The target is the KH domain of human Far upstream element-binding protein 1.

Target sequence: NAVQEIMIPASKAGLVIGKGGETIKQLQERAGVKMVMIQDGPQNTGADKPLRITGDPYKVQQAKEMV

Starting minibinder: SLLNELKEIVRKKKNEPGEWDAEIMAETEREVRLKILKYFGLDIEKYFNKDSPIYDIMFDIYMELLFGNNDEEIEELLKELQ

A model of the two together, with the target as the first chain:
């Protein structure tokens, strides 16, 4: 498997996750990857958050384009 | 306080600090929503899983609890539910 991280603006984290986690769940299912949002310690709302994507290298690349 | 209780819900959910998978985030959001609805005496069956302005406010509170650090913003959002 490949592991890649992309940086998500904090202002867009809600859009990526979606209410009840439904958007991120659909992204995982449609792309066939695992996604984990990384948040360490306090951050201001302008700080980017890593989204860690794990899976088959081709699927991970496709998932990055869907986000 | 309600704010402190909500922060504790979020703090307790991490198996590994800083890593939020979709399942953990969804479970935590449901606990936050339930705590808020119970605190204000709002109809759980009506508001827990249905799109509404109240659900939108609860989601914004949850995003601040996870990724923000602005207690004043969370308190303002809680006032909108009164």
């Amino acid at each position: 498997n490949a592991v890649q991280e992309i940086m998500i603006p904090a202002s867009k984290a809600g859009l990526v996750i979606g209410k009840g986690g439904e958007t991120i769940k659909q992204l995982q299912e449609r792309a066939g990857v695992k996604m984990v949002m990384i948040q360490d310690g306090p951050q201001n709302t302008g700080a980017d958050k890593p989204l860690r994507i794990t899976g088959d290298p081709y699927k991970v690349q496709q998932a990055k384009e869907m986000v | 306080s309600l704010l402190n209780e909500l922060k504790e819900i979020v703090r307790k959910k991490k198996n590994e600090p800083g890593e939020w998978d979709a399942e953990i985030m969804a479970e935590t959001e449901r606990e936050v929503r339930l705590k808020i609805l119970k605190y204000f005496g709002l109809d759980i069956e009506k508001y827990f899983n249905k799109d509404s302005p109240i659900y939108d406010i609860m989601f914004d509170i949850y995003m601040e609890l996870l990724f923000g650090n602005n207690d004043e913003e969370i308190e303002e959002l809680l006032k909108e539910l009164q």

All structures and outcomes here are computed rather than measured, and binding is predicted from how a model scores the interface.

## Mutant 1: F67Y

F67Y, in binder helix 4, gives a poorer predicted binder than its parent, the starting design. Phe67 rests against target Ala13, Ile17, Met37 and Lys49. Tyrosine adds a hydrogen bond to target Gln39 but loses Met37, as does binder Trp20. This largely nonpolar patch seems to suit a ring without a hydroxyl, and Phe67 stays.

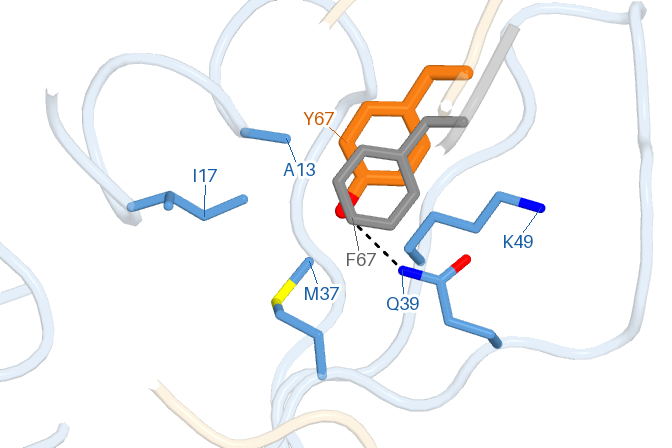
F67Y, with the old side chain in gray, the new one in orange, and target Ala13, Ile17, Met37, Gln39 and Lys49 in blue. These views use one predicted model apiece and draw its polar contacts as dashes; the text follows the consensus of the predictions, so the two can differ.

## Mutant 2: M25V

With M25V, in helix 2, predicted affinity increases slightly. Met25 lies against target Ile17 and Ile24, whereas the shorter valine only grazes Ile17. Elsewhere, binder Asp51 gains a salt bridge to target Lys19, which may offset the lost packing. This mutant becomes the parent.

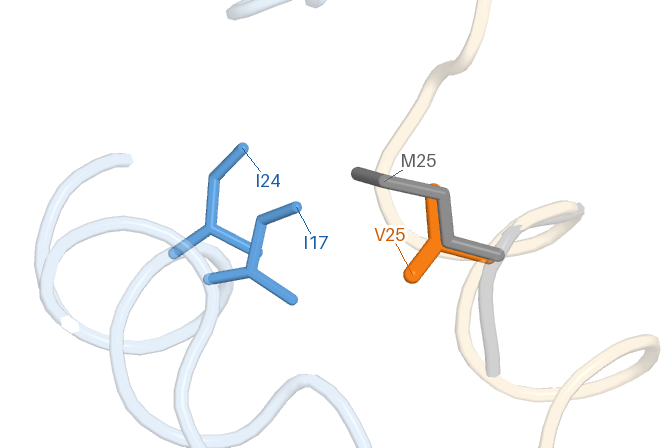
M25V beside target Ile17 and Ile24.

## Mutant 3: K14I

The loop mutation K14I is predicted to be very harmful and is dropped. Lys14 only brushes target Gln39, yet with isoleucine the model cannot place the binder reliably. So faint a contact does not explain so large a loss.

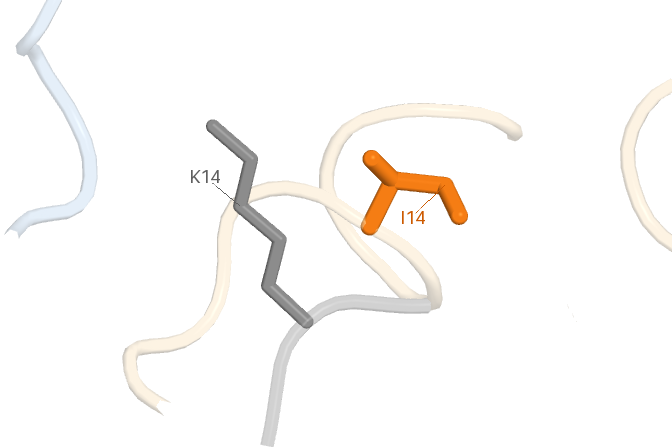
K14I, with the old binder overlaid on the new pose and no target residue near enough to draw.

## Mutant 4: D56Q

D56Q, in helix 4, is inferior to the parent by the score. Asp56 forms a salt bridge with target Lys19. Neutral glutamine still touches and hydrogen-bonds to that lysine, but the charge pairing is gone, and the bridge from binder Asp51 disappears too. Negative charge appears to matter here, and Asp56 is retained.

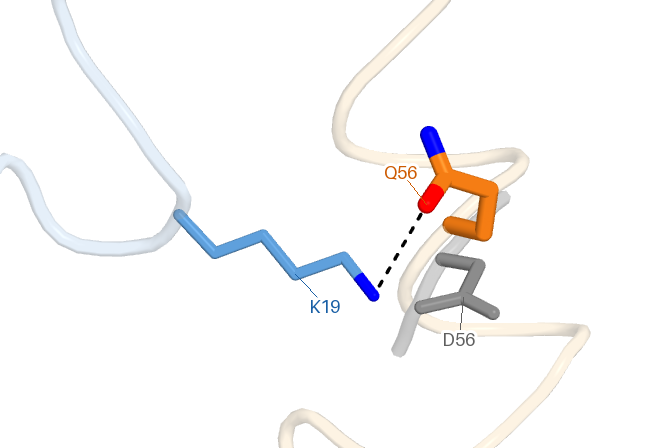
D56Q next to target Lys19.

## Mutant 5: K79E

K79E, in helix 5, leaves predicted affinity essentially unchanged. Neither side chain makes a lasting contact with the target, which probably explains why reversing the charge is tolerated. New hydrogen bonds from the binder backbone to target Gln43 and Asn44 bring no net benefit, and the parent stands.

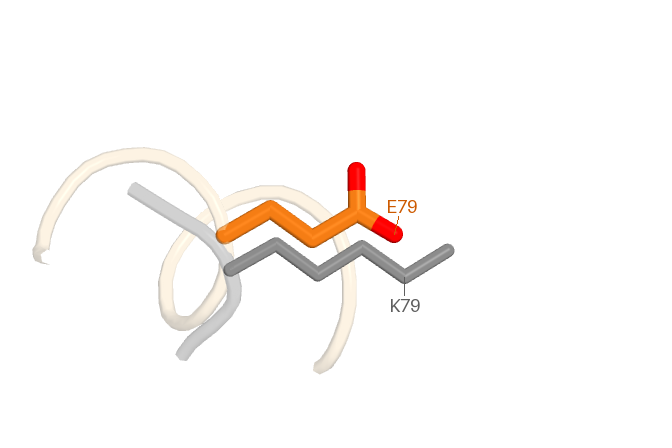
K79E, with no target residue close enough to show.

## Mutant 6: E29S

Predicted affinity decreases sharply with E29S, in helix 2. Glu29 hydrogen-bonds to the backbone of target loop residue Gly20, while the serine mutant has no dependable binding mode. Serine is uncharged and may be too short to reach the loop. Glu29 is kept.

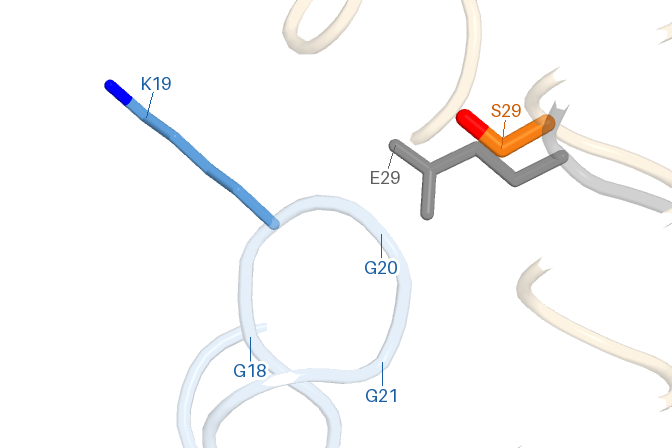
E29S alongside target Gly18, Lys19, Gly20 and Gly21.

## Mutant 7: D51Y

D51Y, in a binder loop, makes a far poorer predicted binder and is discarded. It removes the carboxylate that pairs with target Lys19, and the modelled complex becomes uncertain. Either the lost charge or the bulky ring could be responsible.

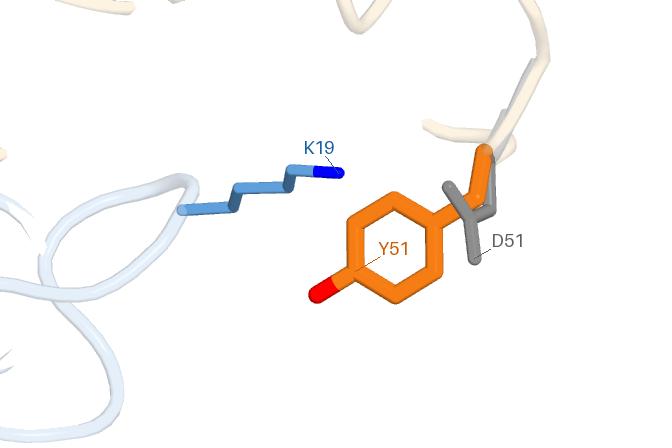
D51Y shown with target Lys19.

## Mutant 8: S52N

S52N, in the same loop, is predicted to be harmful. Neither serine nor asparagine engages the target steadily, so the effect is probably indirect. Among other shifts, binder Asp51 loses its bridge to target Lys19, and binder Phe59 loses contact with target Gly14. Ser52 stays.

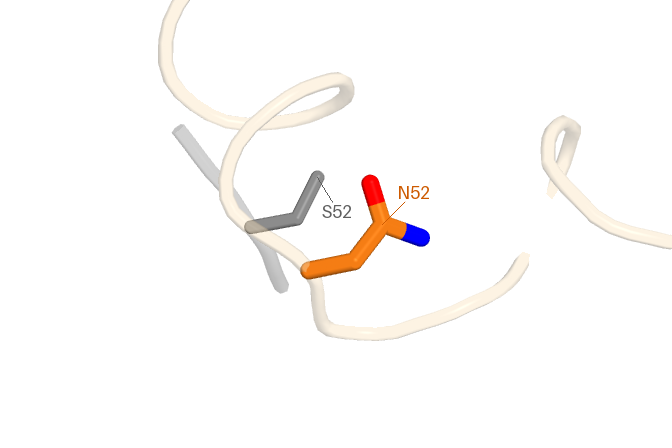
S52N, with no target residue within drawing range.

## Mutant 9: E29D

E29D is far inferior by the score and is not adopted. Aspartate keeps both the charge and the hydrogen bond to target Gly20, but is one methylene shorter. Holding that bond may pull the binder out of position, consistent with the loss of its Asp51 bridge to target Lys19. Together with E29S, this suggests that glutamate's reach matters.

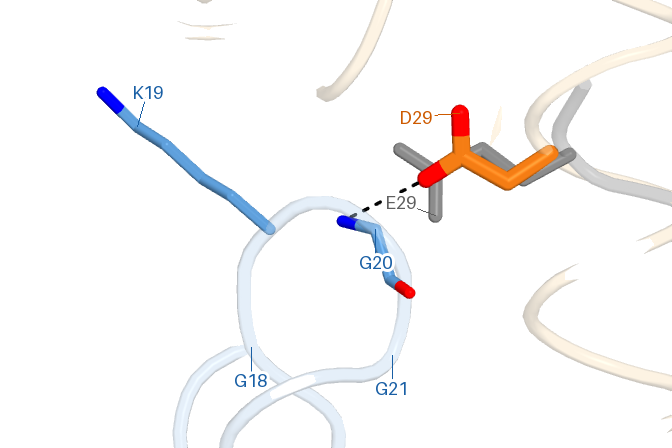
E29D beside target Gly18, Lys19, Gly20 and Gly21.

## Mutant 10: N69G

N69G, in the loop after helix 4, is predicted to be slightly helpful. Asn69 touches and hydrogen-bonds to target Gln43, whereas glycine merely skims target Asn44. The contacts do not explain the gain, though glycine's backbone freedom might ease the turn. This mutant, which also carries M25V, is the new parent.

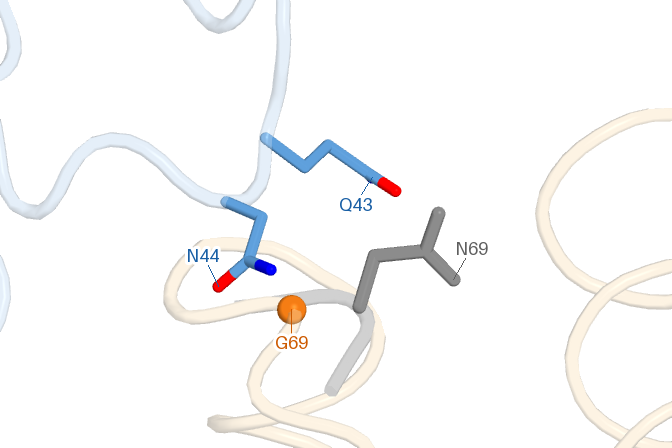
N69G near target Gln43 and Asn44.

## Mutant 11: A26N

Predicted affinity decreases a little with A26N, in helix 2. Ala26 lightly touches target Gly20 and Lys25, and asparagine sits more firmly against Gly20. However, binder Glu19 loses its packing with target Ile38, and binder Met63 with target Ile17. The larger residue may disturb the wider fit, and Ala26 remains.

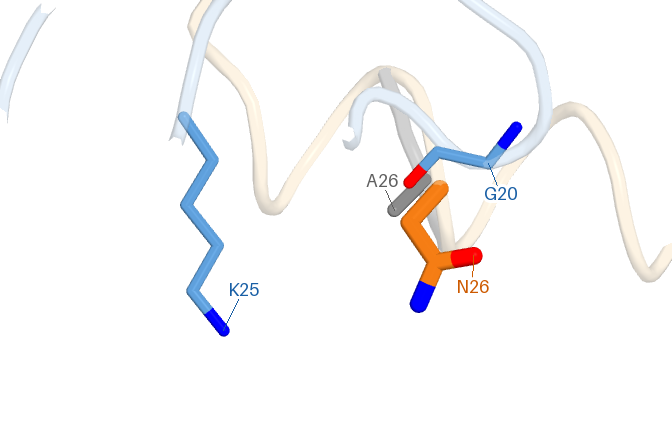
A26N with target Gly20 and Lys25.

## Mutant 12: D21L

D21L, just before helix 2, yields a much poorer predicted binder. Asp21 forms a salt bridge with target Lys34, which leucine cannot do, and the mutant has no trustworthy docked structure. The charge pair is probably an anchor, and the parent keeps it.

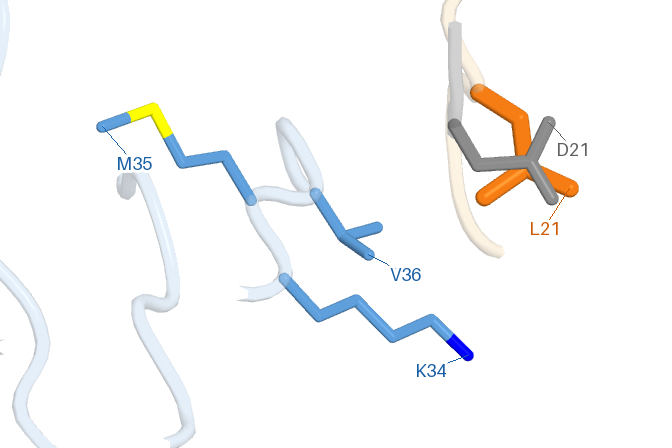
D21L alongside target Lys34, Met35 and Val36.

## Mutant 13: L65H

By the score, L65H in helix 4 is inferior, so it is set aside. Both residues hydrogen-bond to target Gln43 through their backbone, and the mutant even adds polar contacts elsewhere. The contacts leave this decline unexplained.

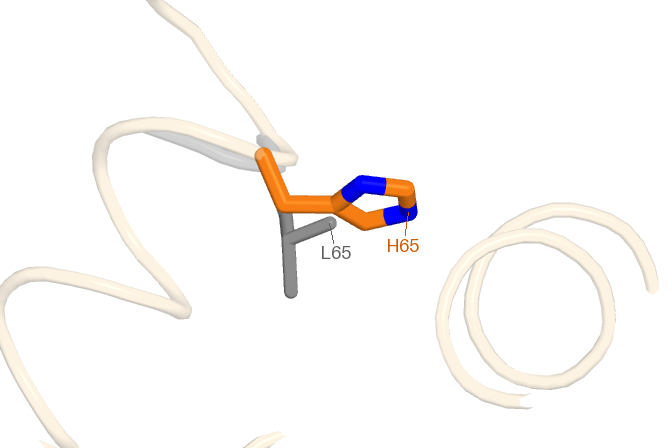
L65H, with no target residue near enough to include.

## Mutant 14: Y55N

Y55N, also in helix 4, is predicted to be harmless but no improvement. Tyr55 leans on target Lys19, which asparagine hardly reaches. New contacts, including binder Glu29 against that lysine, may compensate, or the ring may simply contribute little. The parent is unchanged.

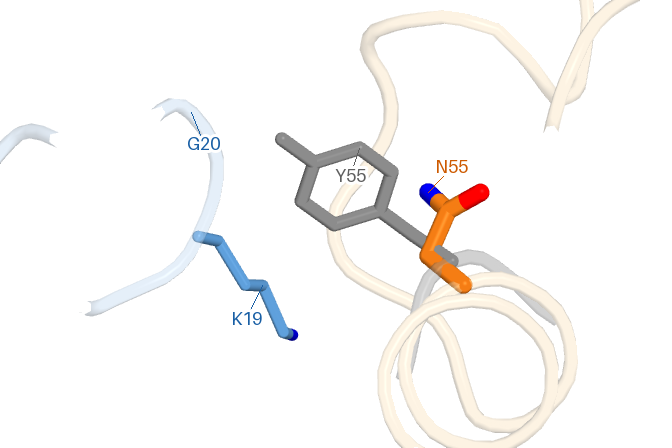
Y55N next to target Lys19 and Gly20.

## Mutant 15: P17F

With P17F, in the loop before helix 2, predicted affinity increases greatly, and the mutation is kept. Pro17 grazes target Asp40, and phenylalanine adds only a light touch on target Ile38, too little to explain the gain. Replacing the rigid proline may help the neighboring binder backbone settle against the target's strand.

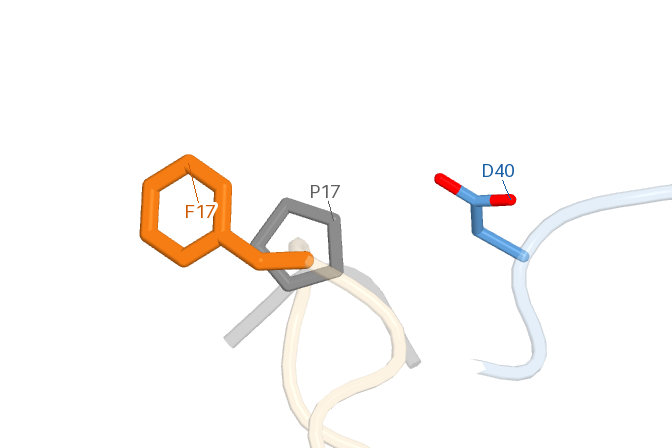
P17F beside target Asp40.

## What the target wants

The best design combines P17F, M25V and N69G, and is a far better predicted binder than the start.

Final sequence: SLLNELKEIVRKKKNEFGEWDAEIVAETEREVRLKILKYFGLDIEKYFNKDSPIYDIMFDIYMELLFGGNDEEIEELLKELQ

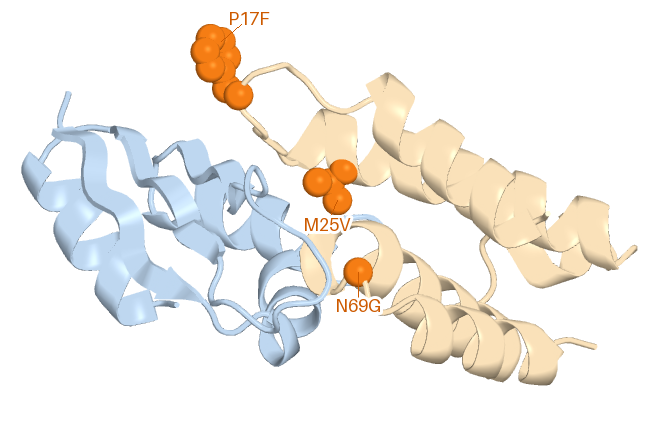
The final complex, with the target in pale blue, the binder in pale orange and the side chains that differ from the start as orange spheres.

Along the target's strand, the predictions favor a binder loop that pairs backbone to backbone, with Gly18 bonding to target Gln39 and Trp20 to target Met37. Acidic side chains accompany this pairing: binder Glu19 meets target Arg52, and binder Asp21 meets target Lys34. Phenylalanine is strongly preferred to proline at binder position 17.

At the target's glycine-rich loop, they favor the binder's long Glu29 for the backbone of Gly20 and its charged Asp56 for Lys19. Binder Phe59, Met63 and Phe67 supply nonpolar packing around target Ala13, Gly14 and Ile17, although only Phe67 is tested by mutation. Smaller residues are mildly preferred at binder positions 25, 26 and 69, while 55 and 79 tolerate the changes tried.

The predictions argue against shortening the binder's Glu29, replacing its Asp21, Asp51 or Asp56 with neutral residues, or adding a hydroxyl to its Phe67. They also favor keeping binder Lys14, Ser52 and Leu65, whose importance is hard to see from direct contacts alone.